# DUF3630 domain-containing protein: residue replacements in a designed minibinder

The target was a DUF3630 domain-containing protein from Pseudomonadota.

Target sequence: MTSPVRFRVRPVFHGSDLLVEVLDDHRAADFPDVAAILQDALHSARVPHPDGLDDPTVALSQDRYFSYWTYDRGRYEIDDDIWALFVTASTDNASVVADIERALVSTGKFAKEDVDASA

Starting binder sequence: SEEEFEERVKGLVIWSKPDAAKMLTDAVKGVKTSKKVEEIMDNFYDDFSEMMKHKVEDEELIRAVYDELYDNYVGPRLDEIKKYLEELEAQ

Backbone model:
């Protein structure tokens, strides 16, 4: 029996947008495939970043494990870097983040961490 | 204590990484010369520090967070962009 992967929904450091931050080791061999889970749940598709197609410096500024996704209610990004895995949304932020949270919880493989229970 | 400092650095790196990524992308959008990239490199600490000061007063802590983000992400990305532009300029 494995414990669910912990995540939280929190604001960005500076601003009011929300994001999803995974709290467990996302590079573990048996870590769930977040991209596939969200793709299946949201019926989303991976897209190139529009600015990246027209601006090579924007494309080069992005991490190799950064990916852009679109679905009928908006867009989100998966940022899989060395410190943590983030899922972010630059448009329709609150509704997209809520959709992501719901998708993750519905798998039974993820649990939202209760920030109020932390000391 | 040193242990508390290191834990705070680790936490703040994770908290601010998405913001640093946006700052980097916004800064390089439309940049056409390697000289402009050097200006971005020279100013990035001040820009990052200005953002951090809204919530963090300890300058030593801000510097440590910046060093981690810059060394492992921002710096390598800016180096690649500068090199790309230098190659275009040499054509």
């Amino acid at each position: 029996m494995t414990s669910p992967v912990r995540f939280r929904v929190r604001p960005v450091f500076h601003g009011s947008d929300l994001l999803v931050e995974v709290l467990d080791d996302h590079r573990a061999a048996d870590f769930p495939d977040v991209a596939a889970i969200l793709q299946d749940a949201l019926h989303s598709a991976r897209v190139p970043h529009p600015d990246g197609l027209d601006d090579p410096t924007v494309a080069l500024s992005q991490d190799r494990y950064f990916s852009y996704w679109t679905y009928d209610r908006g867009r989100y990004e998966i940022d899989d870097d060395i410190w943590a895995l983030f899922v972010t949304a630059s448009t329709d932020n609150a509704s997209v983040v809520a959709d992501i949270e719901r998708a993750l919880v519905s798998t039974g493989k993820f649990a939202k961490e209760d920030v109020d229970a932390s000391a | 204590s040193e242990e508390e400092f290191e834990e705070r650095v680790k936490g703040l790196v994770i908290w601010s990484k998405p913001d640093a990524a946006k700052m980097l992308t916004d800064a390089v959008k439309g940049v056409k010369t390697s000289k402009k990239v050097e200006e971005i490199m020279d100013n990035f600490y001040d820009d990052f520090s200005e953002m951090m000061k809204h919530k963090v007063e300890d300058e030593e802590l801000i510097r440590a967070v910046y060093d981690e983000l810059y060394d492992n992400y921002v710096g390598p990305r800016l180096d690649e962009i500068k090199k790309y532009l230098e190659e275009l300029e040499a054509q």

Every structure, contact and change in binding reported here was computed, and none was measured.

## 1. L12→G with R77→K

In the first mutant, two replacements were made in the parent sequence, which at this point was the starting binder. L12, on the binder's helix 1, made only slight contact with the target's F13. R77, on helix 3, packed against the target's S61.

The mutant ranked far worse, and the parent sequence was kept. The model did not settle on a reliable pose, so no new contacts could be read. Glycine tends to loosen a helix, which may have contributed, but the two replacements were not separated.

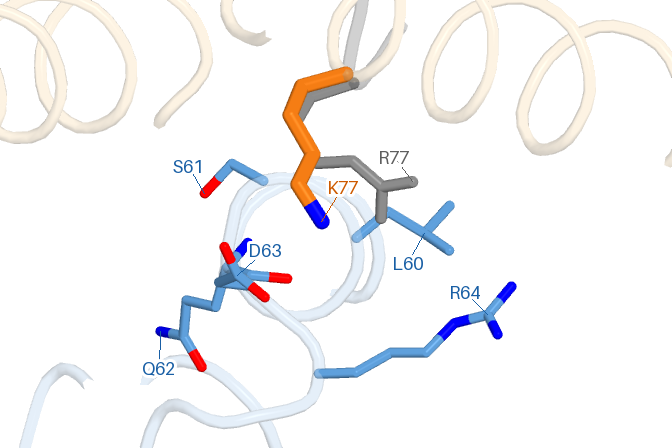
Close-up of R77→K, with the variant laid onto the earlier design's pose; the old side chain is gray, the new one orange, and target residues L60, S61, Q62, D63 and R64 are blue. Only one of the repeated predictions is pictured each time, with dashes for its possible hydrogen bonds; some don't hold up in repeat predictions, and the text doesn't count them.

## 2. P18→S with R77→N

P18, on helix 1, packed on the target's L19 and F86, while R77 again started from its contact with the target's S61.

Predicted affinity fell, and the parent sequence stayed in place. S18 made only light contact with the target's V12, L19 and T88, whereas N77 still packed on S61. Serine is smaller and more polar than proline, so it probably filled the apolar site beside L19 and F86 less well.

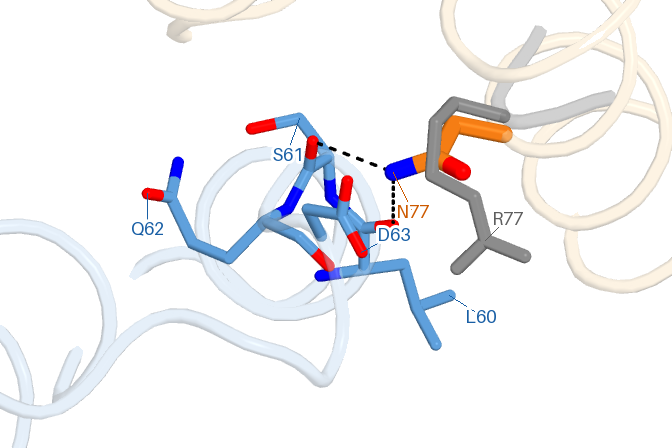
Close-up of R77→N, with target residues L60, S61, Q62 and D63.

## 3. K17→N with H54→D

K17, on helix 1, formed salt bridges with the target's D79 and D81 and packed on D81, W83 and F86. H54, on helix 2, packed on the target's H14.

This mutant ranked far worse than the parent sequence, which was retained. No dependable pose emerged from the model. Asparagine carries no charge, so it could not have replaced the lysine's salt bridges; that loss may have mattered, though H54→D was changed alongside it.

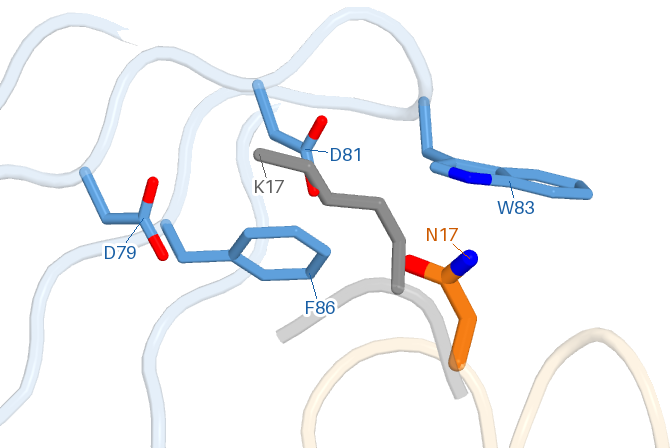
Close-up of K17→N, with target residues D79, D81, W83 and F86.

## 4. E68→M with R77→G

E68, on helix 3, hydrogen-bonded to the target's W83 and packed on it. R77, two turns further along, packed on the target's S61.

A large drop in predicted affinity followed, and neither replacement was carried forward. The binding pose was too uncertain to show what M68 or G77 touched. Glycine removes the whole arginine side chain and can loosen a helix, a possible cause, but the result does not isolate either position.

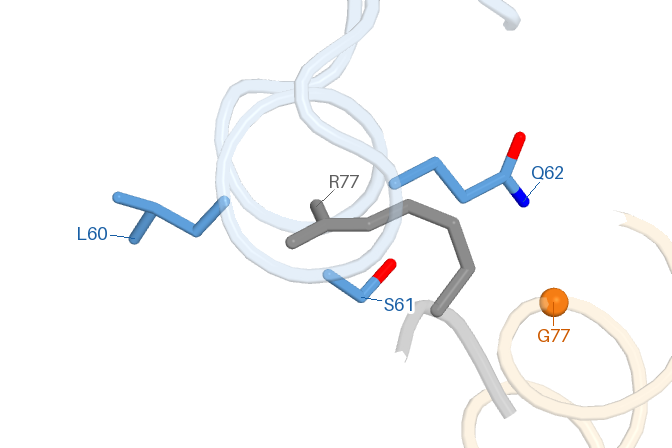
Close-up of R77→G, with target residues L60, S61 and Q62.

## 5. L12→F with L69→E

L12 had its slight contact with the target's F13, and L69, on helix 3, packed on the target's W83.

The mutant ranked far worse, leaving the parent sequence unchanged. Again the modelled pose was unreliable. Glutamate would bring a charge to a place where leucine had met an aromatic ring, which may have been unfavorable; the share due to F12 is unknown.

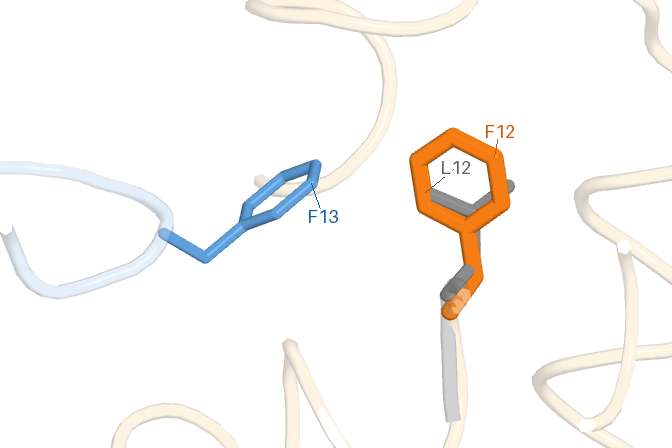
Close-up of L12→F, with the variant laid onto the earlier design's pose and target residue F13 shown.

## 6. V31→A with N72→D

V31, in the loop after helix 1, just reached the target's T57. N72, on helix 3, packed on the target's I82 and W83.

Predicted affinity fell, so the parent sequence remained. Both new residues kept the contacts of the old ones. Elsewhere, the binder's W15 no longer packed on the target's F13, nor R77 on S61. The contacts at the two replaced positions therefore do not explain the result.

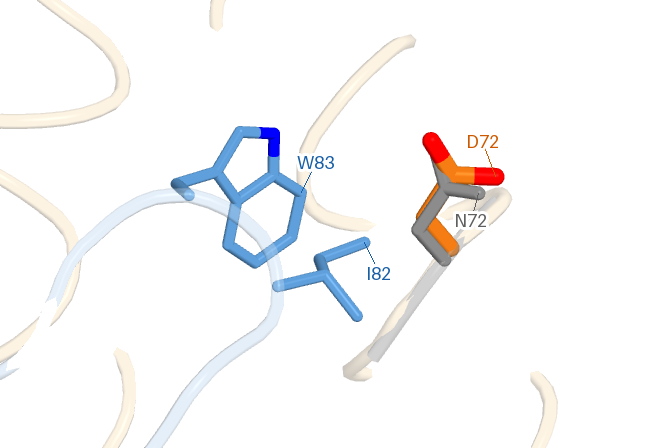
Close-up of N72→D, with target residues I82 and W83.

## 7. V13→P with M52→Q

V13, on helix 1, packed on the target's W83, and M52, on helix 2, packed on the target's F13.

The outcome was a far worse ranking, and both replacements were dropped. The model gave no trustworthy placement of the binder. Proline often disrupts a helix when introduced within it, a plausible cause here, although the polar Q52 cannot be excluded.

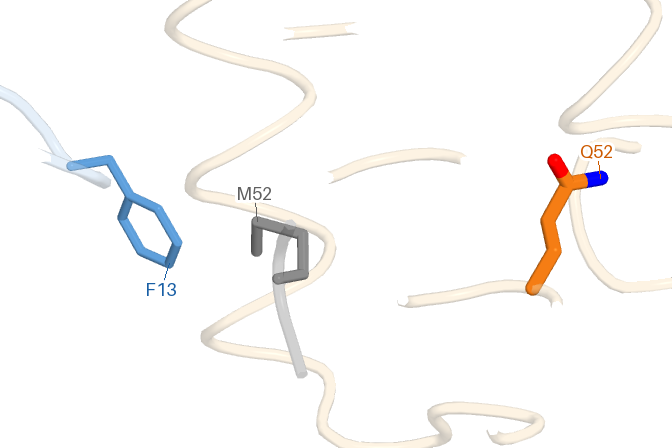
Close-up of M52→Q, with the variant laid onto the earlier design's pose and target residue F13 shown.

## 8. I14→A with K17→R

I14, on helix 1, packed on the target's E21, W83 and F86, and its backbone hydrogen-bonded to R10. K17 had its salt bridges to the target's D79 and D81.

Predicted affinity fell sharply, and the parent sequence was kept. With no settled pose, the new contacts were unknown. Arginine preserves the positive charge, so lost charge is not an obvious explanation; alanine's smaller apolar surface at position 14 may be one.

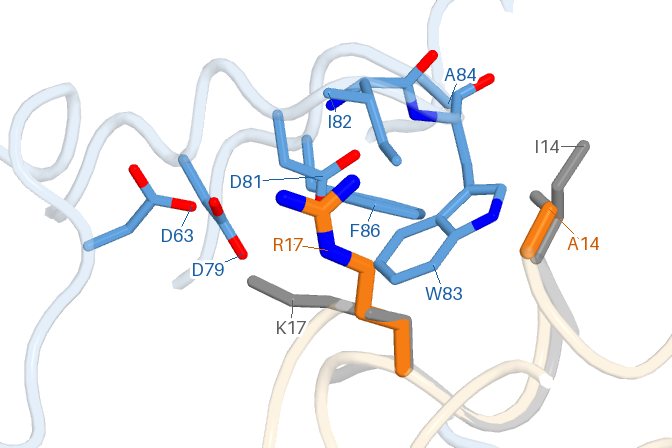
Close-up of K17→R and I14→A, with the variant laid onto the earlier design's pose and target residues D63, D79, D81, I82, W83, A84 and F86 shown.

## 9. D19→A with K29→R

D19, on helix 1, used its side chain to hydrogen-bond to the backbone of the target's F13 and H14, and also packed on F13. K29, in the following loop, formed a salt bridge with the target's D51 and packed on V58.

The mutant ranked far worse and was not adopted. A19 only grazed F13 and H14, and R29 kept V58 but lost the salt bridge. The backbone hydrogen bonds from the binder's I14 and W15 to the target's R10 also disappeared. New polar contacts from W15, K17 and R77 accompanied these losses. Alanine has no polar side chain to replace the aspartate's hydrogen bonds, which probably contributed.

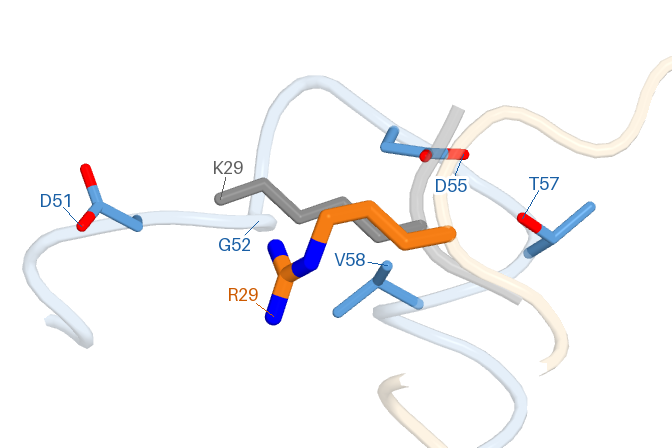
Close-up of K29→R, with target residues D51, G52, D55, T57 and V58.

## 10. I14→R with K17→Y

The same two helix 1 positions were replaced again: I14, packed on the target's E21, W83 and F86, and K17, paired with the acidic D79 and D81.

Once more the ranking was far worse, and the parent sequence stood. No reliable pose was available. Arginine is large and charged where isoleucine had been apolar, and tyrosine lacks lysine's charge; either change could have contributed.

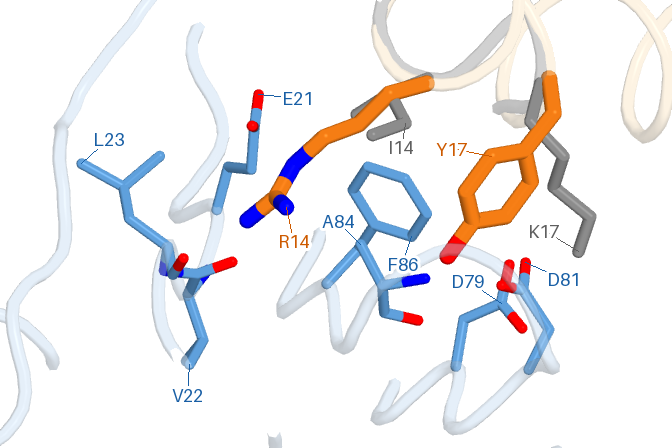
Close-up of K17→Y and I14→R, with the variant laid onto the earlier design's pose and target residues E21, V22, L23, D79, D81, A84 and F86 shown.

## 11. K17→S with H54→E

K17 still held its salt bridges to the target's D79 and D81, and H54 still packed on the target's H14.

Predicted affinity rose, and this mutant became the parent sequence, with S17 and E54 carried forward. S17 hydrogen-bonded to the target's R64 and D81, made a backbone hydrogen bond to R64, and packed on F86. E54 hydrogen-bonded to H14. The binder shifted: T25 gained packing on D51 and Y73 on Q62 and R64, while contacts from L24, T25 and V28 to S61 and T57 were lost. The new hydrogen bonds may have offset the lost salt bridges, but the pair cannot be credited separately.

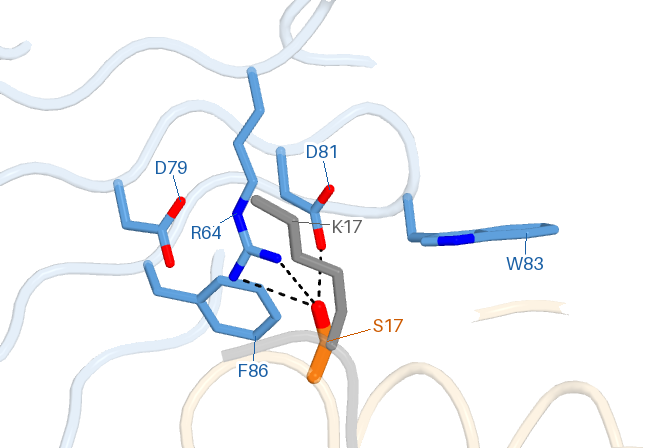
Close-up of K17→S, with target residues R64, D79, D81, W83 and F86.

## 12. D19→I with K55→S

In the new parent sequence, D19 hydrogen-bonded to the backbone of the target's F13 and H14 and packed on F13. K55, on helix 2, hydrogen-bonded to F13's backbone and packed on its side.

This mutant ranked far worse, so both original residues were restored. I19 scarcely met F13, and S55 packed there without the hydrogen bond. Hydrogen bonds from the binder's W15 to R10 and from E80 to S61 and Q62 were lost as well. Isoleucine's apolar side chain cannot hydrogen-bond as aspartate's does, a likely part of the decline.

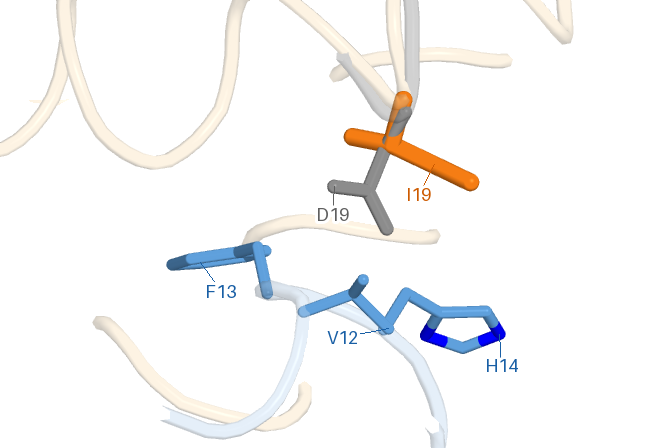
Close-up of D19→I, with target residues V12, F13 and H14.

## 13. M52→S with K55→H

M52 packed on the target's F13, beside K55, which packed on the same residue and hydrogen-bonded to its backbone.

Predicted affinity dropped by a large margin, and the parent sequence was unchanged. Both S52 and H55 kept the listed contacts with F13. Farther away, S17 lost its backbone hydrogen bond to R64 and its packing on F86, while S17, L69 and N72 gained packing on W83. Serine offers less apolar surface than methionine, which may have weakened the F13 contact without abolishing it.

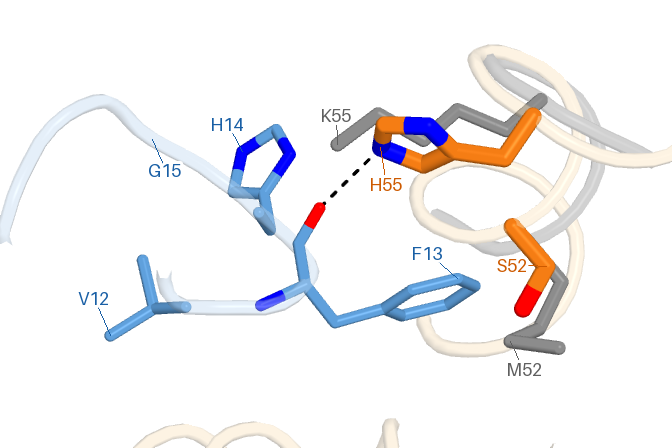
Close-up of K55→H and M52→S, with target residues V12, F13, H14 and G15.

## 14. M52→Y with I81→Y

M52 packed on the target's F13. I81, on helix 3, had only a marginal contact with the target's V58 in this parent sequence.

The mutant ranked far worse and was set aside. Y52 still packed on F13, but Y81 made no steady target contact. M51 lost its packing on F13, E54 its hydrogen bond to H14, and S17 its packing on F86; L12, D19 and S17 gained other packing. Tyrosine's bulk may have disturbed neighboring contacts, though which tyrosine mattered is unresolved.

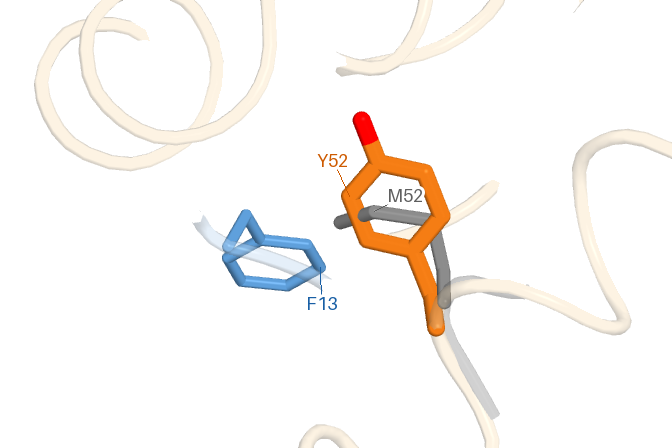
Close-up of M52→Y, with target residue F13.

## 15. E68→M with Y73→E

E68 now made only slight contact with the target's W83. Y73, also on helix 3, packed on the target's Q62, R64 and F66.

This mutant ranked better and became the parent sequence, so M68 and E73 were carried forward. M68 packed on W83. E73 packed on Q62 and W83 and formed a salt bridge with R64, despite lying close to the like-charged D81. N72 and P76 gained packing on W83 and S61, while E80 lost hydrogen bonds to S61 and Q62. Glutamate's charge complements R64, a likely benefit, but the separate effect of M68 is unknown.

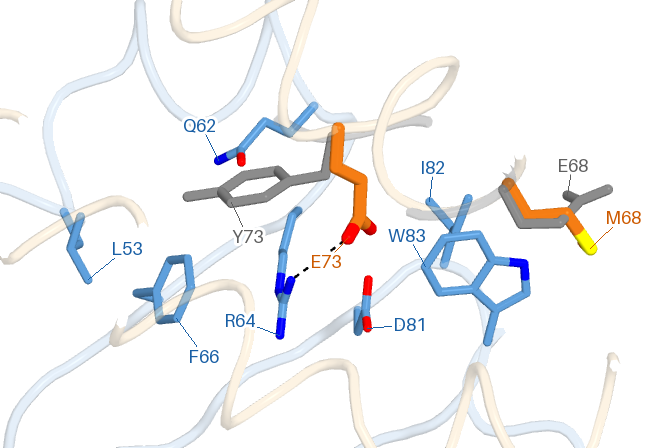
Close-up of Y73→E and E68→M, with target residues L53, Q62, R64, F66, D81, I82 and W83.

## 16. D19→A with E54→R

D19 retained its hydrogen bonds to the backbone of the target's F13 and H14, and E54 hydrogen-bonded to the target's H14.

Predicted affinity fell steeply, and the parent sequence was retained. The binder adopted a different pose, in which A19's backbone hydrogen-bonded to E21 and R54 barely reached H14. The loss of both acidic side chains removed their hydrogen bonds, which probably contributed to the change.

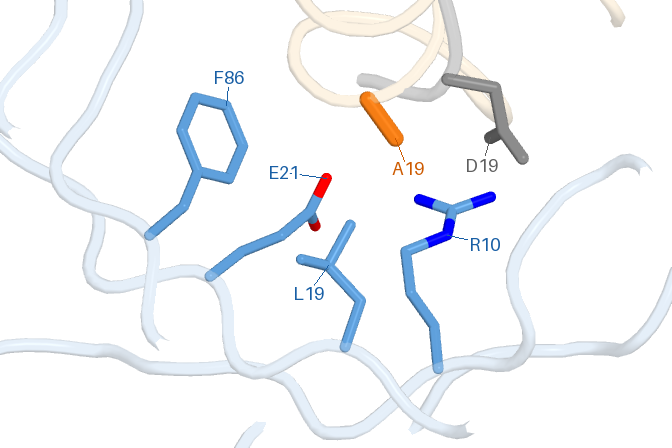
Close-up of D19→A, with the old binder laid onto the new pose and target residues R10, L19, E21 and F86 shown.

## 17. L69→Y with N72→Y

L69 lightly touched the target's W83, and N72 packed on the target's I82 and W83.

The mutant ranked worse, leaving the parent sequence in place. Y69 packed more fully on W83, and Y72 kept both of N72's contacts. Added aromatic contact therefore did not bring a predicted gain, and the contacts do not show why.

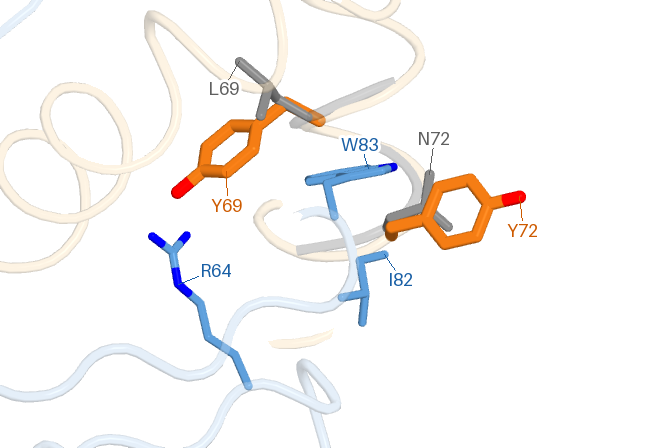
Close-up of N72→Y and L69→Y, with target residues R64, I82 and W83.

## Final design

The best design overall was the mutant carrying K17→S, H54→E, E68→M and Y73→E. It ranked better than the starting binder, and its predicted interface was confident.

Final binder sequence: SEEEFEERVKGLVIWSSPDAAKMLTDAVKGVKTSKKVEEIMDNFYDDFSEMMKEKVEDEELIRAVYDMLYDNEVGPRLDEIKKYLEELEAQ

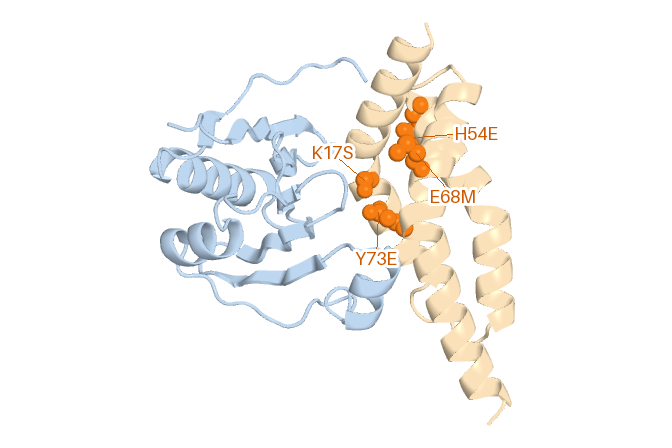
The whole final complex, with the target pale blue, the binder pale orange, and the side chains that differ from the start shown as orange spheres.

## What this target wants from a binder

The predictions favor a first helix that keeps apolar I14 and P18 near the target's L19, E21 and F86, with the backbone of I14 and W15 bonded to R10. They also favor an acidic D19 for the backbone of F13 and H14: alanine and isoleucine there always ranked far worse, though always beside a second replacement.

On helix 2, the predictions favor methionine at 52 and lysine at 55, both against F13. Replacements at 52 ranked far worse even when contact with F13 survived, so contact alone is a poor guide.

Small, polar S17 was favored together with E54. Asparagine, arginine and tyrosine at 17 fared badly with other partners, so serine's own contribution remains uncertain. On helix 3, E73 suits the target's R64, and M68 offers W83 an apolar partner, but these too were favored only as a pair.

The predictions advise against proline at 13, charge or lost bulk at 14, and glutamate at 69, with the caution that each was tested in company. They also give no support for adding tyrosines around W83 or for replacing R77.